Biochemist: The target is the phosphotransferase system IIA component from Gammaproteobacteria: MILEFSQGKLIANAHELMVRLNGPGRITFQAAADAIELVGIANVVTAFGGGISWSVQLDSADQLEALAEELGVKIKGLR

The starting antibody Fv, numbered sequentially along each chain, is: VH: QITLKESGPTLVKPTQTLTLTCTFSGFSLSTKYLRYSWIRQPPGKALEWLALIRSKDKKSNNPSLKSRLTVTKDTSKNQVVLTMTNMDPVDTATYYCARDSYYTDFDYWGQGTLVTVSS VL: DIQMTQSPSSLSTSVGDRVTITCRASQGNRDDVAWYQQKPGKAPKLLIYEASVLHSGVASRFSGSGSGTDFTFTISSLQPEDVATYFCQQERVNIFTFGQGTKLEIK

Co-folded model of the target and the binder:
């Protein structure tokens, strides 16, 4: 899956997610599906691995749900 | 009203292949962000999750049974089908279909169908 | 895969008593834990999901808590209609595992 949002791109399959942010810095985040938590109240993707944690807010619940379906990861909290 | 109903044979001989169908009413299988599972329960024993199917026909099988299980989805018939090969008397159980979402766990279940495996 | 060890296997107590059932996951599961009630001849009924979130229409005497590997289900004041078998369940990335169950009876 490739999904565009206001701050960049989500590139995901059943095993992992990469987030590529817009801008000249070429910032990317990556995590395995089992390291990801999806937060429904704020449409946030969070992850940890290797002593690093990161979070990215998506534009809508629809984007978060599409990501959940692609990764096979539950969404925490009520929508 | 959402309902799930299991159908198929109630008696199967050892080594045969079991095919069970779950028919859904009150919603369409084209509904996004749902997963459809098969779960069994031997008489008086614990529940055992078998397999699921989700969007784009993505599948997950119980690792201990994965070579025996096939799950398919037919959106036009509103049906999910389980196929389980090489049946054995230890596979005697009530078989349930169930639905969950990415927000909750199994909140909709069929009534279950008892499948007996004997000569 | 993750195993769920549920205890006790059976429990007999009095109406009005506090009931506690525990499940231990063999490894962390990001608190994707659910609790079900099952009465004889019936399919399970979802009570609690996400370790602590009460499912719609479920009585407030039921609650869940825990994180990581240790999870607890509580009935604050046992009612006669709560006689059933209770199961925990975890999920991690499209793989589900149930506990062995706890049969709850009234003295």
């Amino acid at each position: 899956m490739i999904l565009e949002f206001s701050q960049g791109k989500l590139i995901a399959n059943a095993h992992e997610l990469m987030v590529r942010l817009n801008g000249p810095g070429r910032i990317t985040f990556q995590a395995a599906a089992d390291a990801i938590e999806l937060v429904g109240i704020a449409n946030v993707v969070t992850a940890f691995g290797g002593g690093i944690s990161w979070s990215v807010q998506l534009d809508s619940a629809d984007q978060l749900e599409a990501l959940a379906e692609e990764l096979g990861v539950k969404i925490k909290g009520l929508r | 009203q959402i309902t799930l109903k299991e159908s198929g044979p109630t008696l199967v001989k050892p080594t045969q292949t079991l095919t069970l169908t779950c028919t859904f009413s009150g919603f369409s299988l084209s509904t996004k962000y749902l997963r459809y599972s098969w779960i069994r329960q031997p008489p008086g024993k614990a529940l055992e999750w078998l397999a699921l199917i989700r969007s784009k026909d993505k599948k997950s099988n119980n690792p201990s049974l994965k070579s025996r299980l096939t799950v398919t989805k037919d959106t036009s018939k509103n049906q999910v089908v389980l196929t389980m090969t090489n049946m054995d008397p230890v596979d005697t159980a009530t078989y349930y279909c169930a639905r969950d979402s990415y927000y909750t766990d199994f909140d909709y279940w069929g009534q279950g169908t008892l499948v007996t495996v004997s000569s | 895969d993750i195993q769920m060890t549920q205890s006790p296997s059976s429990l007999s107590t009095s109406v009005g008593d506090r009931v506690t059932i525990t499940c231990r996951a063999s490894q962390g599961n990001r608190d994707d834990v659910a609790w079900y009630q099952q009465k004889p001849g019936k399919a399970p009924k979802l009570l609690i999901y996400e370790a602590s979130v009460l499912h719609s229409g479920v009585a407030s005497r039921f609650s869940g808590s825990g994180s990581g590997t240790d999870f607890t289900f509580t009935i604050s004041s046992l009612q006669p209609e709560d006689v059933a078998t209770y199961f925990c369940q975890q999920e991690r990335v499209n793989i589900f595992t149930f506990g062995q169950g706890t049969k709850l009876e009234i003295k």

Structural biologist: Every structure and outcome here is a computed prediction, not a measurement.

Biochemist: The first mutant changes VH serine 101 to tryptophan and VL arginine 92 to asparagine. The originals only graze target Lys74 and Asp34, respectively. What happens?

Structural biologist: Predicted binding is essentially unchanged. Both replacements remain peripheral, which may be why, although VL Glu91 gains a salt bridge to target Lys74.

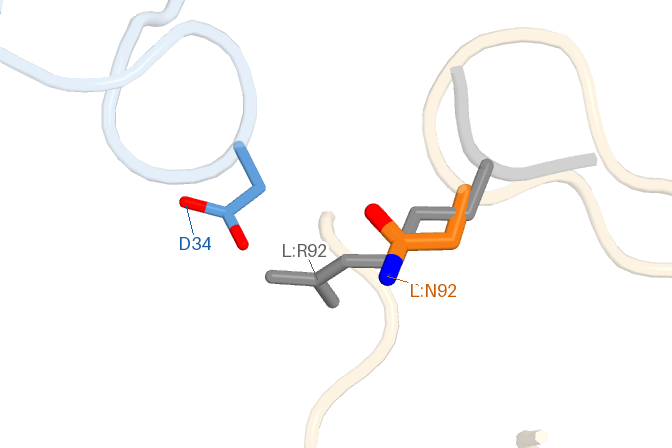
VL arginine 92 to asparagine near target Asp34, with the old side chain gray, the new orange and target residues blue. Only one of the repeated predictions is pictured each time, with dashes for its possible hydrogen bonds; some don't hold up in repeat predictions, and the text doesn't count them.

Biochemist: What if VL arginine 92 to asparagine comes with VL arginine 30 to methionine? VL Arg30 hydrogen-bonds to target Asp34's backbone and, through its own backbone, to target Lys76.

Structural biologist: Predicted binding stays level. VL Met30 keeps the latter bond and rests against target Ala35 and Ile36, perhaps an even trade.

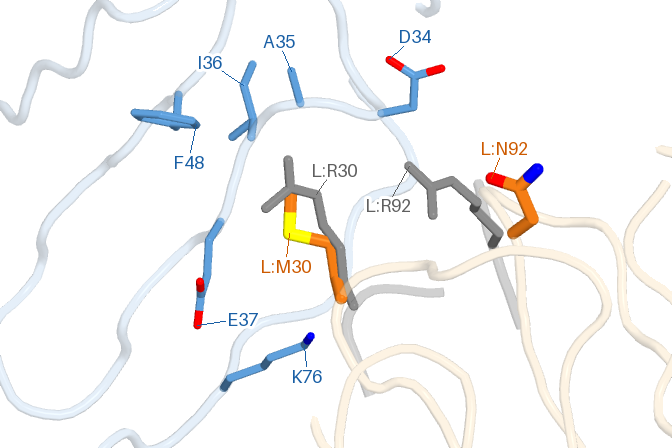
VL arginine 30 to methionine and arginine 92 to asparagine, with target Asp34, Ala35, Ile36 and Lys76.

Biochemist: How about VH arginine 35 to glutamate and VL aspartate 31 to tyrosine? The arginine sits near positive target Lys74; the aspartate brushes target Lys76.

Structural biologist: There is no real change in predicted binding. The repulsion goes, but so does VH Asp105's salt bridge to target Lys74, possibly cancelling the benefit. VL Tyr31 finds no lasting partner.

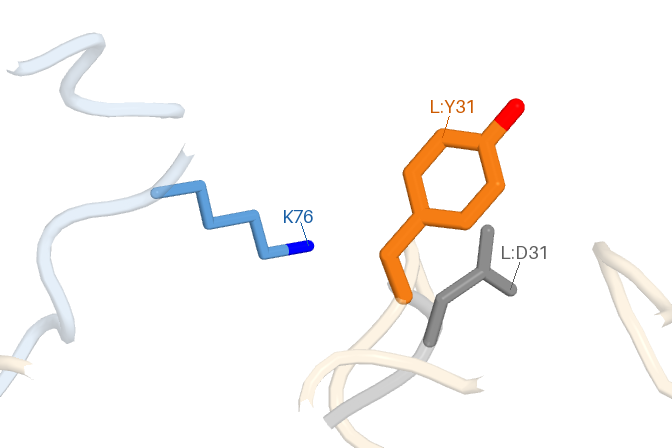
VL aspartate 31 to tyrosine, with target Lys76.

Biochemist: And VH serine 101 to aspartate with VL glutamate 91 to arginine? The serine skims target Lys74, while the glutamate lies against it.

Structural biologist: Predicted binding is about the same. VH Asp101 pairs with target Arg79, which may offset VL Arg91 placing positive charge beside target Lys74 and VH Asp100 losing its bridge there.

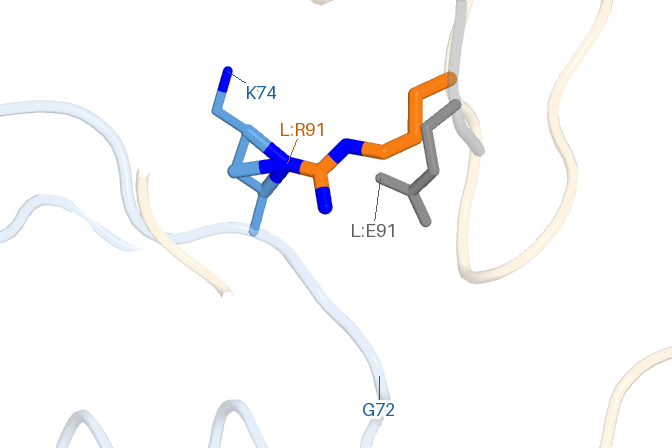
VL glutamate 91 to arginine, with target Gly72 and Lys74.

Biochemist: What about VL arginine 30 to tyrosine with VL arginine 92 to asparagine? Both arginines border target Asp34, and the first also bonds to target Lys76.

Structural biologist: This leaves predicted binding unchanged. VL Tyr30 retains the bond to target Lys76, packs against target Ala35 and bonds to its backbone, apparently replacing what is lost.

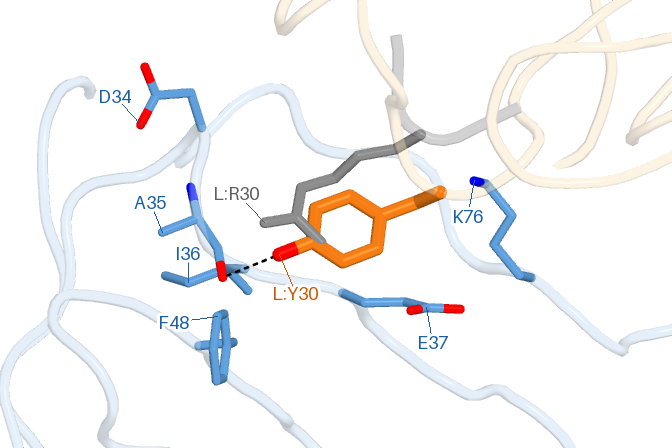
VL arginine 30 to tyrosine, with target Asp34, Ala35 and Lys76.

Biochemist: Next come VH threonine 104 to isoleucine and VL aspartate 32 to asparagine. The threonine's backbone bonds to target Lys74; the aspartate salt-bridges target Lys76.

Structural biologist: Predicted binding is improved, making this the current lead. VH Ile104 keeps the backbone bond, and VL Asn32 exchanges the bridge for packing against target Lys74. VH Tyr33 now bonds to target Asp62, and VL Arg30 pairs with target Asp34. The interface may settle better overall, but neither substitution can be credited alone.

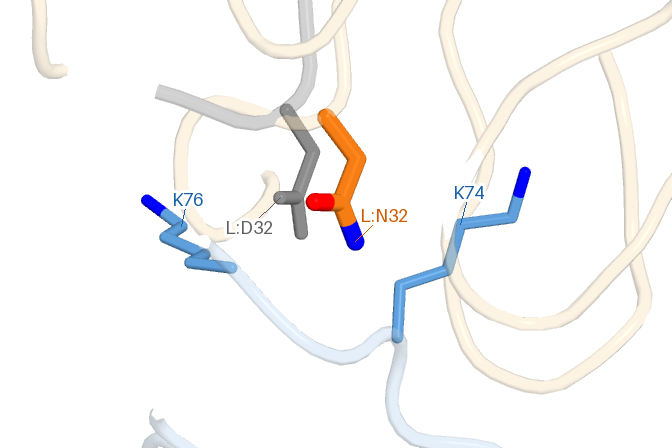
VL aspartate 32 to asparagine, with target Lys74 and Lys76.

Biochemist: From there, what of VL aspartate 31 to glycine and VL arginine 92 to isoleucine? The aspartate grazes target Lys76; the arginine now salt-bridges target Asp34.

Structural biologist: They reduce predicted binding. VL Gly31 stays marginal, VL Ile92 makes no stable contact, and target Asp34 loses its bridges to both VL arginines, a plausible cause.

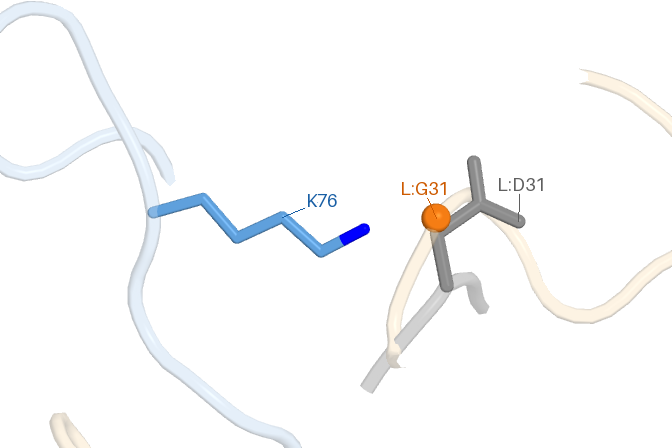
VL aspartate 31 to glycine, with target Lys76.

Biochemist: Consider VL arginine 30 to lysine and VL glutamate 50 to glutamine. The arginine contacts target Ala33, Asp34, Val73 and Lys76; the glutamate lies against target Lys76 and bonds to target Gly77's backbone.

Structural biologist: Predicted binding improves, and both enter the current lead. VL Lys30 bonds to the target backbone at Ala33, Asp34 and Ile36, and VL Gln50 adds a bond to target Ile75's backbone. Both side chains can donate hydrogen bonds to carbonyls, which may help, though their contributions aren't separated.

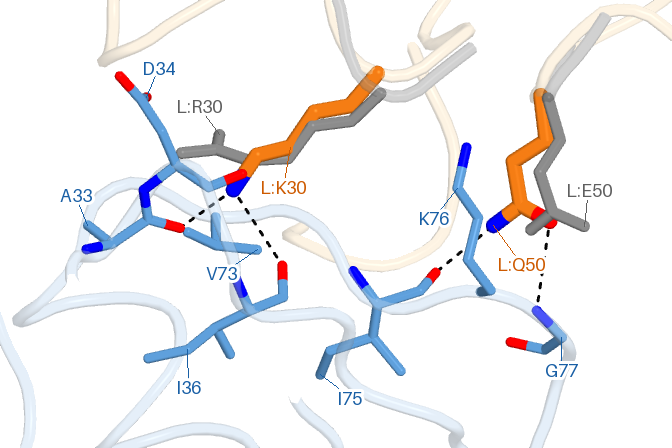
VL arginine 30 to lysine and glutamate 50 to glutamine, with target Ala33, Asp34, Ile36, Ile75 and Gly77.

Biochemist: What follows from VH aspartate 105 to serine and VL tyrosine 49 to isoleucine? The aspartate salt-bridges target Lys74; the framework tyrosine hardly reaches target Leu78.

Structural biologist: Predicted binding is reduced. VL Ile49 packs against target Leu78, but short, neutral VH Ser105 scarcely meets the lysine. The lost charge pair probably outweighs the packing.

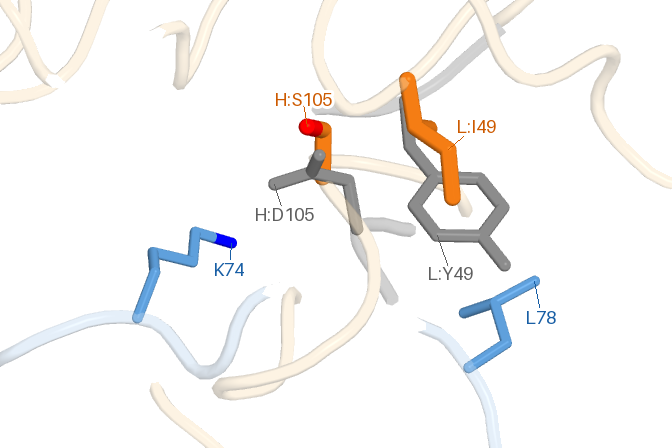
VH aspartate 105 to serine and VL tyrosine 49 to isoleucine, with target Lys74 and Leu78.

Biochemist: And VH serine 55 to alanine with VH aspartate 105 to glutamine? The originals bond to target Glu69 and Lys74, respectively.

Structural biologist: That also reduces predicted binding. VH Ala55 touches target Glu69 without a hydrogen bond, and VH Gln105 cannot form the salt bridge. Either loss could matter.

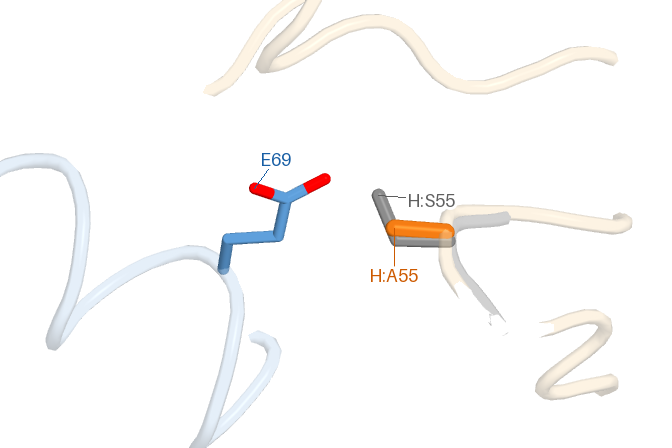
VH serine 55 to alanine near target Glu69, with the old binder overlaid on the new pose.

Biochemist: How about VH lysine 32 to leucine with VH aspartate 105 to tyrosine? The lysine brushes target Asp62, while the aspartate pairs with target Lys74.

Structural biologist: Predicted binding is greatly reduced. The complex is too uncertain to read contacts from, but every mutant replacing VH Asp105 so far fares worse, suggesting its charge matters.

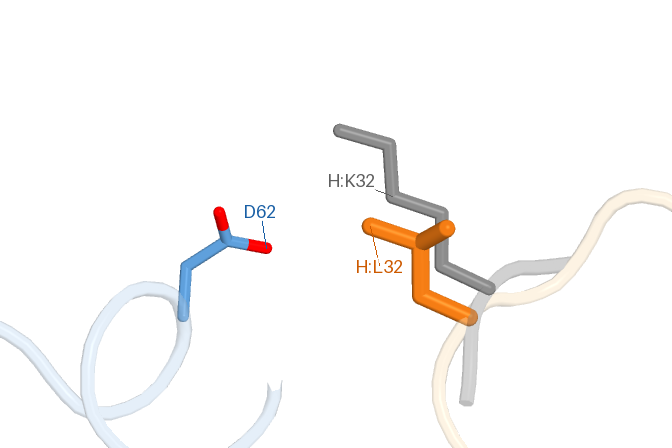
VH lysine 32 to leucine near target Asp62, with the mutant overlaid on the current lead's pose.

Biochemist: Take VH serine 101 to threonine and VL lysine 30 to leucine. The serine's backbone now bonds to target Lys74; the lysine bonds to target Ala33, Asp34, Ile36 and Lys76.

Structural biologist: Predicted binding holds steady. VH Thr101 keeps its bond, while VL Leu30 simply rests on target Glu37. The lysine's bonds therefore seem dispensable, perhaps because VL Asp31 gains a bridge to target Lys76.

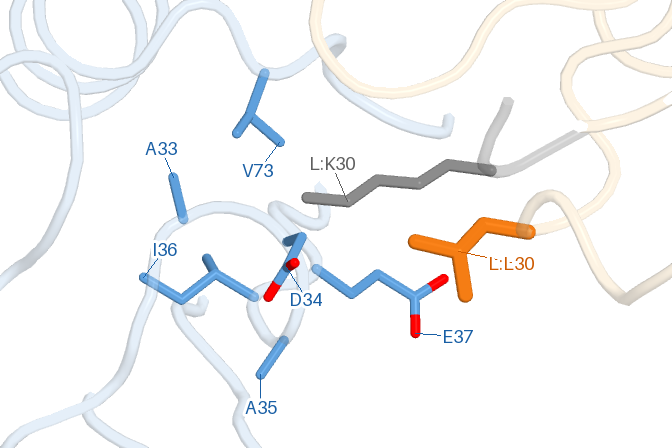
VL lysine 30 to leucine, with target Ala33, Asp34, Ile36 and Glu37.

Biochemist: What about VH aspartate 100 to phenylalanine and VH isoleucine 104 to leucine? Both originals hold target Lys74, by salt bridge and backbone bond respectively.

Structural biologist: The reduction in predicted binding is large. The binder shifts, neither replacement maintains contact, and VH Ser101 also releases target Lys74. A bulky, uncharged ring probably suits this site poorly, though the leucine may contribute.

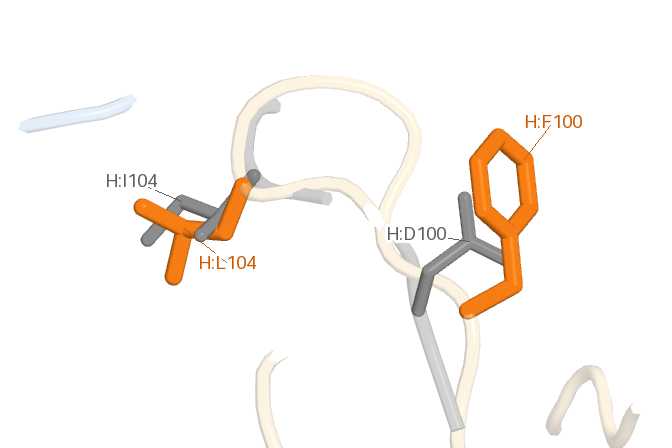
VH aspartate 100 to phenylalanine and isoleucine 104 to leucine, with the old binder overlaid on the new pose.

Biochemist: And VL glutamine 50 to glutamate with VL valine 93 to phenylalanine? The glutamine bonds to the target backbone at Ile75 and Gly77; the valine grazes target Gly72.

Structural biologist: Predicted binding is improved, so this becomes the current lead. VL Glu50 gives up the bond to target Ile75, while VL Phe93 spreads across target Ala33, Asp34 and Gly72. The ring plausibly covers surface beyond valine's reach, although its effect isn't isolated.

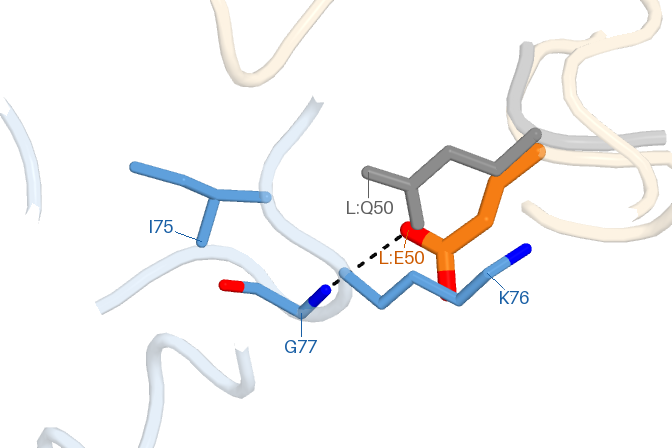
VL glutamine 50 to glutamate, with target Ile75, Lys76 and Gly77.

Biochemist: What of VH tyrosine 33 to asparagine and VH arginine 54 to glutamate? The tyrosine lies along the target helix at Asp62, Glu65, Ala66 and Glu69; the arginine bonds to target Glu69's backbone.

Structural biologist: Predicted binding is sharply reduced. VH Asn33 reaches only target Glu65, and VH Glu54 puts negative charge beside target Glu69. Lost packing and repulsion are both likely causes.

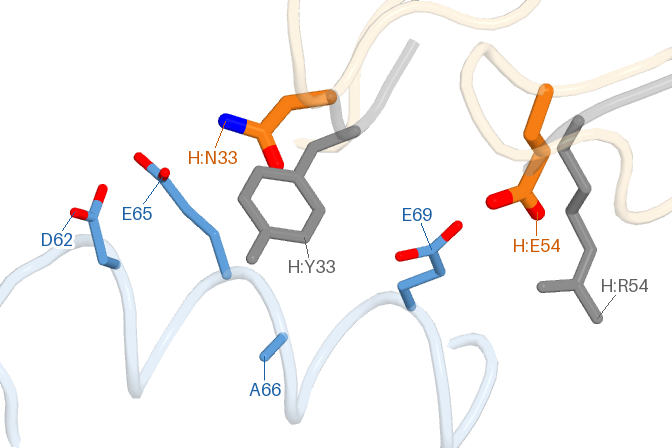
VH tyrosine 33 to asparagine and arginine 54 to glutamate, with target Asp62, Glu65, Ala66 and Glu69.

Biochemist: How do VH isoleucine 104 to glutamate and VL glutamate 50 to glutamine fare? The isoleucine now packs against target Leu78; the glutamate contacts target Lys76 and Gly77.

Structural biologist: Predicted binding is effectively unchanged. VH Glu104 bonds through its backbone to target Lys74, and VL Gln50 regains the bond to target Ile75. Both positions seem tolerant, unless their effects cancel.

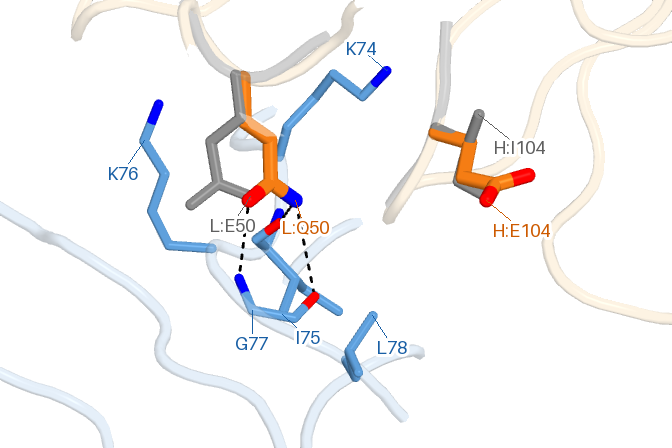
VH isoleucine 104 to glutamate and VL glutamate 50 to glutamine, with target Lys74 through Leu78.

Biochemist: Which design ranks best overall?

Structural biologist: The current lead, with predicted binding much improved over the start. It carries VH Ile104 and VL Lys30, Asn32 and Phe93: VH: QITLKESGPTLVKPTQTLTLTCTFSGFSLSTKYLRYSWIRQPPGKALEWLALIRSKDKKSNNPSLKSRLTVTKDTSKNQVVLTMTNMDPVDTATYYCARDSYYIDFDYWGQGTLVTVSS VL: DIQMTQSPSSLSTSVGDRVTITCRASQGNKDNVAWYQQKPGKAPKLLIYEASVLHSGVASRFSGSGSGTDFTFTISSLQPEDVATYFCQQERFNIFTFGQGTKLEIK

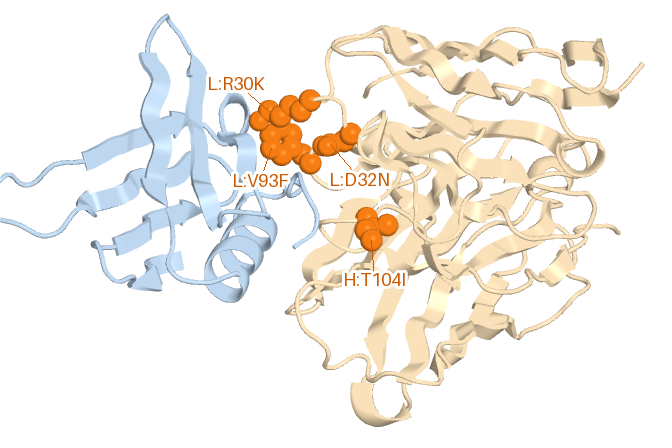
The final complex, target pale blue and binder pale orange, with side chains that differ from the start as orange spheres.

Biochemist: So what does this target want from a binder?

Structural biologist: The predictions favor acidic side chains at VH 100 and 105 around target Lys74. Along the target's acidic helix, they favor aromatic packing, supplied by VH Tyr33, Tyr102 and Tyr103, and hydrogen-bond donors at VH 54 and 55. Near target Asp34, they favor positive VL Arg92 and aromatic VL Phe93. VH 101 and VL 30 and 50 look more permissive. Since the substitutions come in pairs, these preferences are inferences, but they argue against neutralizing those aspartates, removing VL Arg92, shrinking VH Tyr33 or placing an acid beside target Glu69.